Ranking minibinder variants against TabA

The target is TabA, a toxin-antitoxin biofilm protein from Enterobacterales: MPVLIGDKHQDGQLEIDGIVYKTFTADTVTAENRRPETHKKFIDVQYVITGNEWIEFAVRGGSVPQEVNPLQDNYFYQRESLSLNDMLLRAGDYVIFFPWDIHAPLCHKQDPQRVRKMVVKVPLETL

The starting binder has 65 residues: MRIKLTEKQIDKLADFVLKGQDRMMKEFGVEPSDDPRATPLRAGFNQVPGAPKEVVLEAAREINR

Folding the sequences together gives this model.
């Protein structure tokens, strides 16, 4: 793999003082095939390591989740019921999603992209 | 509903974000970007140029407004 040439690190997960740091590699999908989501209990920091992704998002409140998974702290929405903006993140970019910020990451507009990213999950209780 | 953070909580959040960047470089094989456009973004915030900690602090303070 080209990423492994001169690169000694691999995807993985660490937890330090309740903060989860996870790297992973994923292929994007078109936005209509991604479920928008929120989290109640943590701040979600997402970094792009390689590749690029579009993320659909909304910070305006009042939307009702279609699916509620309190134990996993995931709330999913029907995309057609939302008014979403989008943004392009490239390698070195990151975004911070606060609780109840709607986001649908790992999207592409034309061609699928392979994206390596890191997420940092910061539970509100650790602050 | 808006989440309100104290100044101490905002500072602590900024430290966690910077630790995450440091961990990317040290543990997960992430090279620092030399792209001058590589700046932090927050959904619903204006993009704010600056050092990573200052940008996280500014973004976190926007929540309190």
């Amino acid at each position: 793999m080209p990423v492994l040439i001169g690169d000694k690190h691999q995807d993985g997960q660490l937890e330090i003082d309740g903060i989860v740091y996870k790297t992973f590699t994923a292929d994007t999908v078109t936005a209509e095939n991604r479920r928008p989501e929120t989290h109640k209990k943590f701040i979600d920091v997402q970094y792009v390591i390689t590749g690029n992704e579009w993320i659909e998002f909304a910070v305006r409140g009042g939307s009702v989740p279609q699916e509620v998974n309190p134990l996993q702290d995931n709330y999913f929405y029907q995309r057609e019921s939302l008014s979403l903006n989008d943004m392009l993140l490239r390698a070195g970019d990151y975004v911070i999603f606060f609780p109840w910020d709607i986001h649908a990451p790992l999207c592409h507009k034309q061609d699928p992209q392979r994206v390596r990213k890191m997420v940092v999950k910061v539970p509100l209780e650790t602050l | 509903m808006r989440i309100k953070l104290t100044e101490k909580q905002i500072d602590k959040l900024a430290d966690f974000v910077l630790k995450g960047q440091d961990r990317m470089m040290k543990e997960f094989g992430v090279e620092p970007s030399d792209d001058p456009r590589a700046t932090p973004l927050r959904a619903g915030f204006n993009q704010v140029p600056g050092a990573p900690k200052e940008v996280v602090l500014e973004a976190a303070r926007e929540i309190n407004r």

The site is a largely hydrophobic surface of strands and adjoining loops. The binder's first helix runs from target L127, I43 and V122 across to Y47 and M118, while binder residues 40 to 43 lie along target Y94 to D101. All structures and binding outcomes here are computed, and none were measured. Each design is built on the best one so far, called the parent.

Taken on its own, G29→A is predicted to be binding-neutral, so the parent stands. Neither residue keeps a steady hold on the target from this loop position, although the pose shifts.

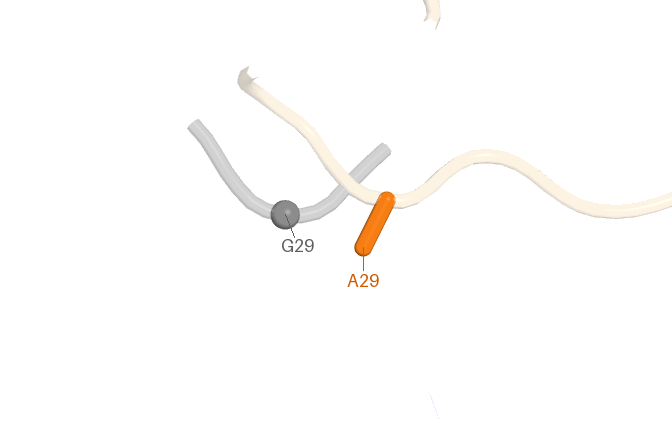
G29→A, with no target residue near enough to draw; close-ups show old side chains in gray, new ones in orange and target residues in blue. Dashes in these pictures mark polar contacts in a single prediction; the discussion ignores those that don't recur across predictions.

Benchmarked against the parent, Q9→I/E27→Y/P52→W ranks lower for predicted binding. In the parent, Q9 rests against target L127, while E27 and P52 only graze target L14 and Y94. The variant has no reliable pose, so contacts cannot identify the cause.

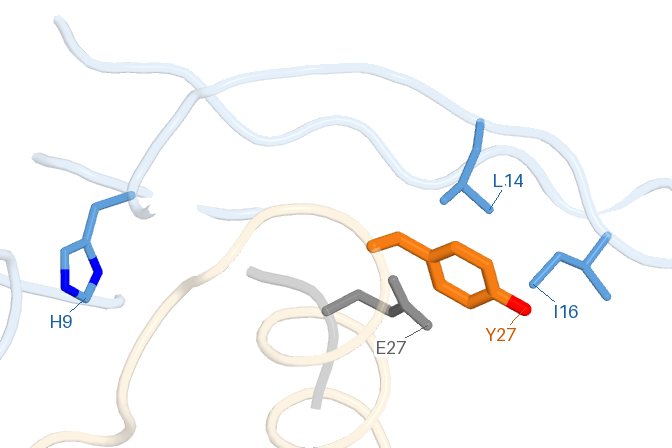
E27→Y, with target H9, L14 and I16.

In this model, Q9→V/L13→Y/A38→D leaves the binder worse at binding, again with an uncertain placement. The parent's L13 sits among target I43, F98, V122 and L127. Tyrosine may be too large and polar for that cluster, but the accompanying mutations could also contribute.

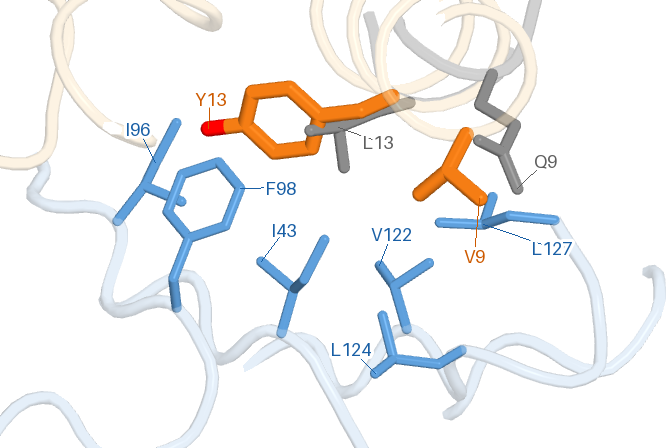
L13→Y and Q9→V, with target I43, F98, V122 and L127.

The S33→N variant is predicted to be a far stronger binder and becomes the parent. Serine only skims target A91 and G92. Asparagine settles against target G92 and D93, with a backbone-to-backbone hydrogen bond to G92 and a hydrogen bond to D93. The pose shifts, and binder D35 gains a salt bridge to target R90. These polar links plausibly anchor a loosely attached loop.

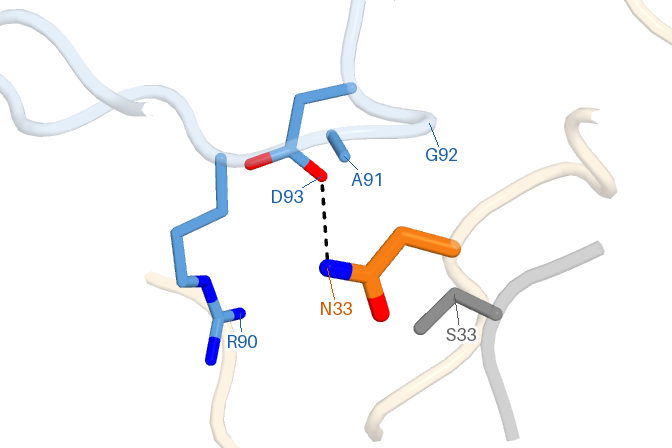
S33→N, with target R90, A91, G92 and D93.

Placed in this parent, Q21→W seems unfavorable to modelled binding. Glutamine makes little contact, whereas tryptophan lies against target Y47 and M118. However, the binder moves, and its V17 loses contact with target V45 and a hydrogen bond to Y47. The large ring may cost its neighbors more than it adds.

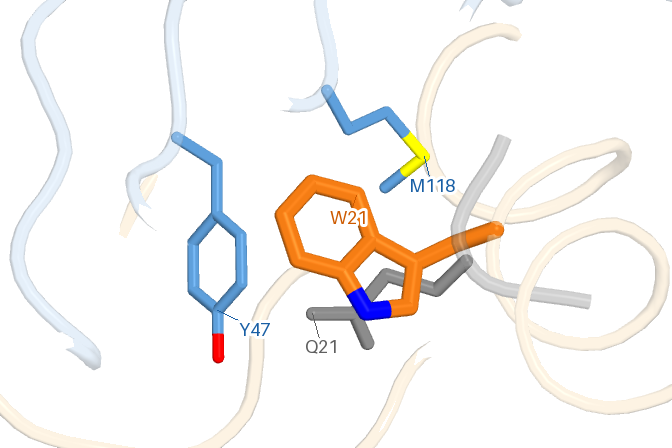
Q21→W, with target Y47 and M118.

Taken together, L41→I/R42→S/F45→I appears neutral for predicted binding and is not kept. Binder I41 adds target F57, M87 and F97 to the existing V95 contact. S42 replaces a salt bridge to target D101 with a hydrogen bond, and I45 has no steady partner. Gains and losses may cancel.

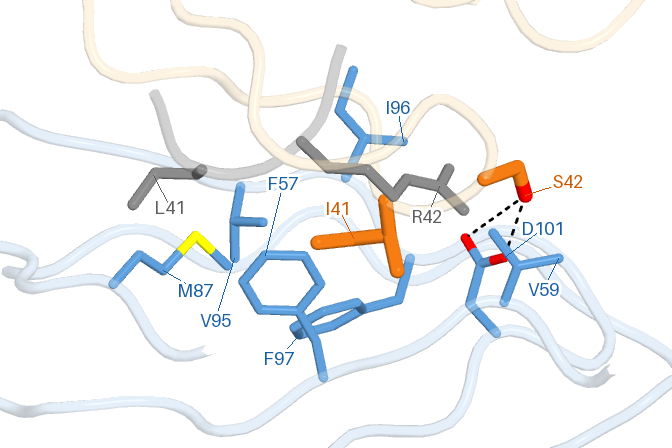
L41→I and R42→S, with target F57, M87, V95, F97 and D101.

Compared with the parent, M24→F ranks far lower for computed binding. Both side chains meet target Y47, I49 and M118, so local contacts do not explain the drop. Flexible methionine may fit better than a rigid ring, and elsewhere binder D35 loses its salt bridge.

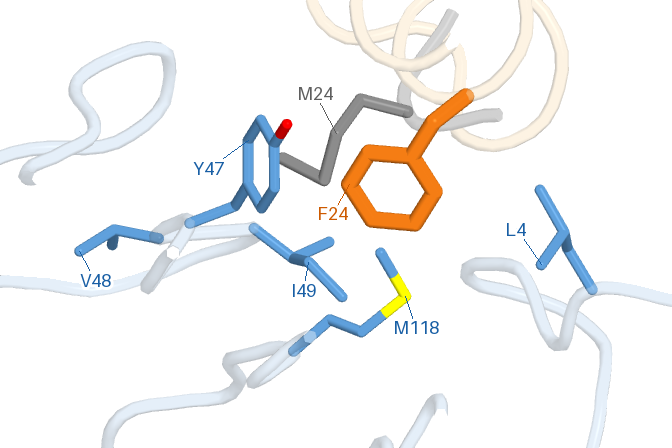
M24→F, with target Y47, I49 and M118.

In this model, F16→L/F45→I/I63→Y leaves the binder better at binding, and all three carry forward. Binder L16 keeps target I19 and V122 but gives up L127, while I45 has no lasting contact. On the second helix, Y63 retains target F98 and adds a hydrogen bond to the P99 backbone, which isoleucine's side chain cannot make. That may help, though no mutation is isolated here.

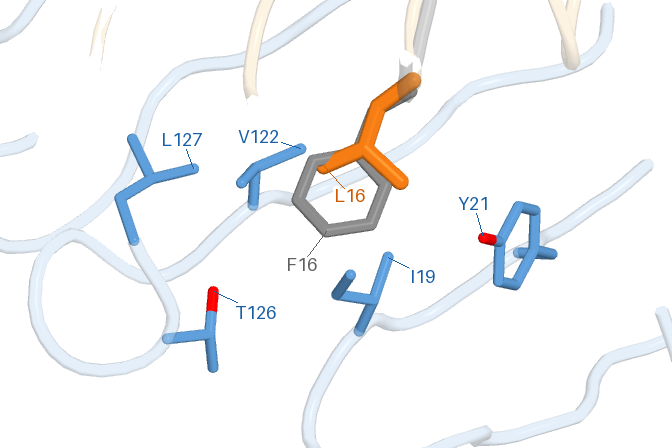
F16→L, with target I19, V122 and L127.

The I3→Y/Q9→V/N33→W variant is expected to bind far more weakly than the new parent. Binder Y3 trades target P99 for L127, which V9 also touches. In a shifted pose, W33 gives up the hydrogen bonds to target G92 and D93 and meets Y47 and M118 instead. Losing that polar anchor is a plausible cause.

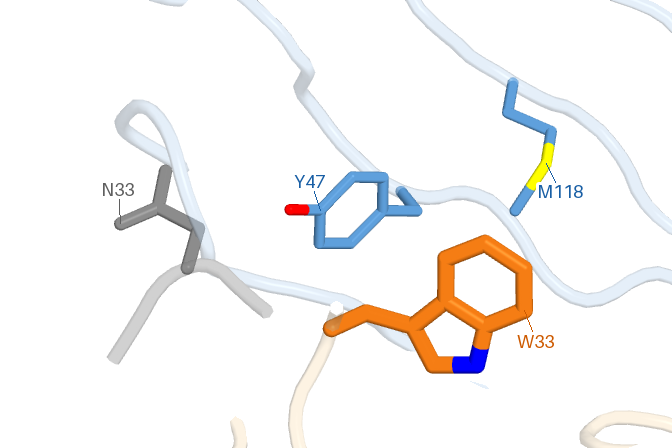
N33→W, with target Y47 and M118.

Q47→I seems inconsequential for predicted binding, and the parent stays. This binder strand position remains at the fringe, exchanging a glancing contact with target M87 for one with Y94.

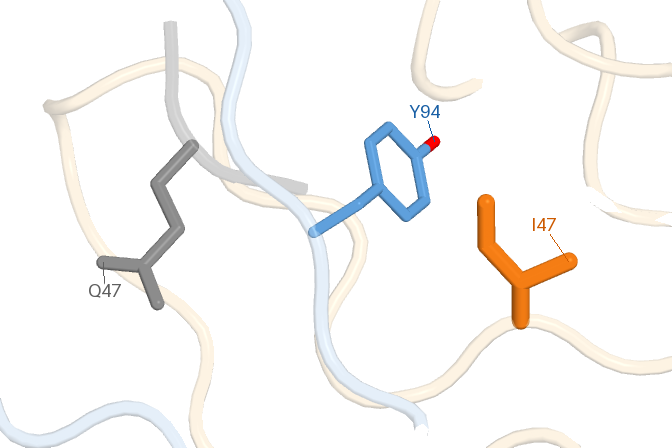
Q47→I, with target Y94.

On its own, R42→S is computed to disfavor binding strongly. Arginine leans on target V59, whereas serine scarcely reaches target I96. The pose shifts, and binder M1 and V17 lose backbone hydrogen bonds to the target. Since this mutation was tolerated in an earlier combination, its cost probably depends on the surrounding sequence.

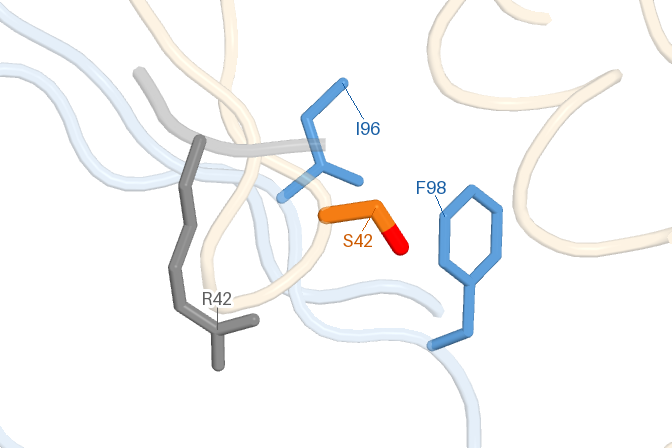
R42→S, with target I96 and F98.

Benchmarked against the parent, L5→Q/Q21→F/F28→V ranks far lower for predicted binding. Binder Q5 loses leucine's contact with target F98, and F21 moves from target Y94 to Y47 and M118. V28 keeps target T23 and R116 but no longer reaches I5, K8 or I49. The binder adopts a different pose, and the blame cannot be divided.

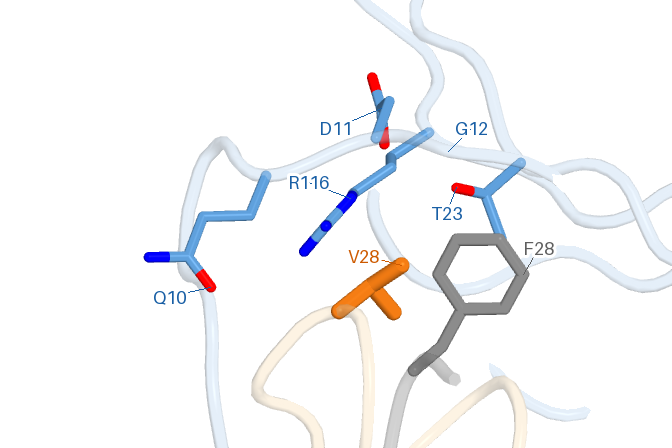
F28→V, with target T23 and R116.

In this model, K12→Y/F28→T/A60→V leaves the binder far worse at binding. In the parent, K12 hydrogen-bonds to the target T126 backbone, F28 covers a broad patch including target I49, and A60 touches target F98. Any of these could be disrupted, but no dependable pose shows which.

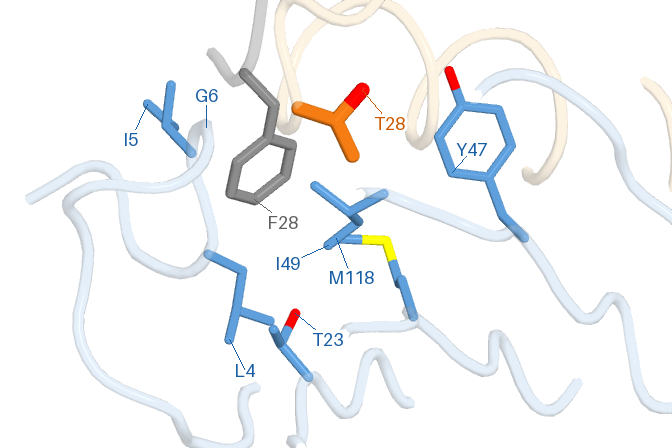
F28→T, with target I5, T23 and I49.

Set against the parent, the R23→K variant is predicted to be an equivalent binder and is not retained. Lysine keeps target Y21 and gains M118, while losing I5 and a hydrogen bond to the P2 backbone. Arginine's particular contacts therefore seem replaceable.

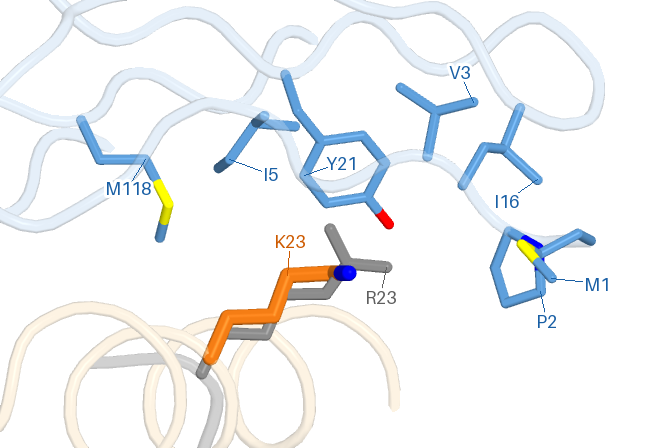
R23→K, with target P2, I5, Y21 and M118.

Placed in the parent, R42→S/N46→K/Q47→I seems highly favorable to modelled binding, and this design becomes the parent. In a shifted pose, S42 touches target V59 and hydrogen-bonds to the A58 backbone. Where N46 had no steady partner, K46 lies along target M87 and hydrogen-bonds to the L88 backbone. Binder I47 now pairs backbone to backbone with target Y94 and nestles against Y94 and I96.

Alone, R42→S was predicted to be very costly and Q47→I neutral, so the segment may need to move as a unit to seat against the target strand. N46→K is not tested alone, leaving its share unknown.

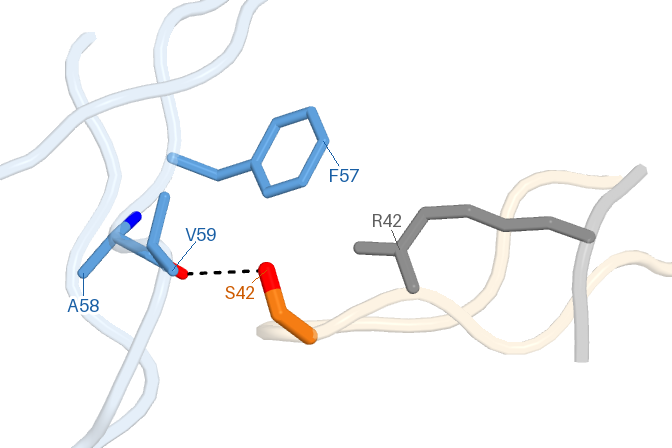
R42→S, with target F57, A58 and V59.

Taken on its own, F28→M is predicted to disfavor binding strongly. Methionine keeps target I49 but loses D7, and nearby binder M24 loses target I49 and M118. The aromatic ring may hold this end of the helix in place, consistent with the poor results for designs carrying valine or threonine here.

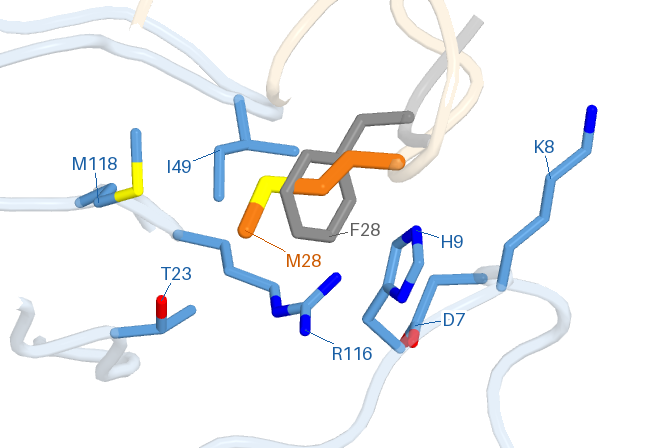
F28→M, with target D7, I49 and M118.

Compared with the parent, Y63→H ranks about equally for computed binding and is not kept. Both residues touch target F98 and hydrogen-bond to D101, suggesting that either polar ring can serve.

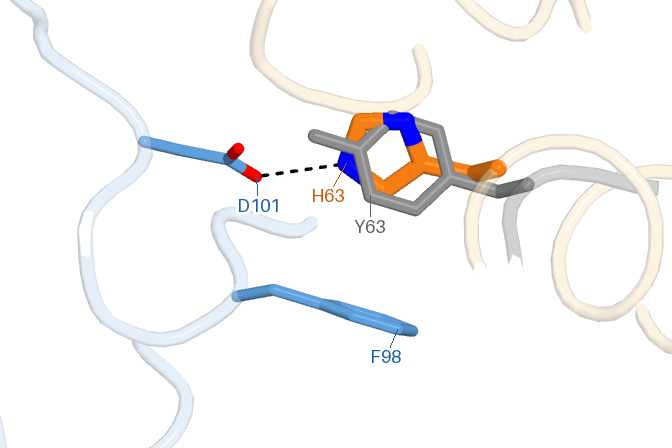
Y63→H, with target F98 and D101.

The best design overall carries F16→L/S33→N/R42→S/F45→I/N46→K/Q47→I/I63→Y. It has a confidently modelled interface and ranks far above the start for predicted binding.

Its sequence is: MRIKLTEKQIDKLADLVLKGQDRMMKEFGVEPNDDPRATPLSAGIKIVPGAPKEVVLEAAREYNR

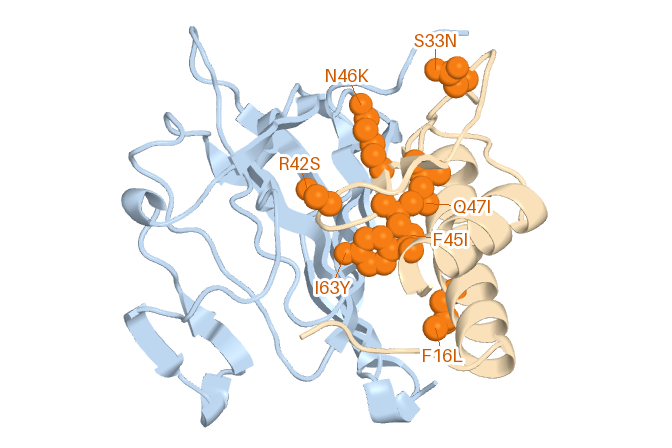
The final complex, with the target pale blue, the binder pale orange and side chains that differ from the start as orange spheres.

Against TabA, the predictions favor a helix with well-fitted hydrophobic side chains. Binder L13, L16 and V17 cover the surface around target I43, V122 and V45, flexible M24 meets target Y47, I49 and M118, and aromatic F28 sits by target I49. Extra bulk is no sure gain: designs with aromatics at binder positions 13, 21, 24 or 33 all rank lower, as do all those replacing F28, although several carry other mutations too.

The predictions also favor hydrogen bonds to the target's backbone. Asparagine at binder position 33 gives the clearest single gain, though its contacts with target G92 and D93 do not persist in the final pose. There, binder I45 and I47 pair with target I96 and Y94, flanked by S42 and K46, while a polar ring at position 63 suits target F98 and D101. Keep S42, K46 and I47 together, and avoid shortening R42 on its own.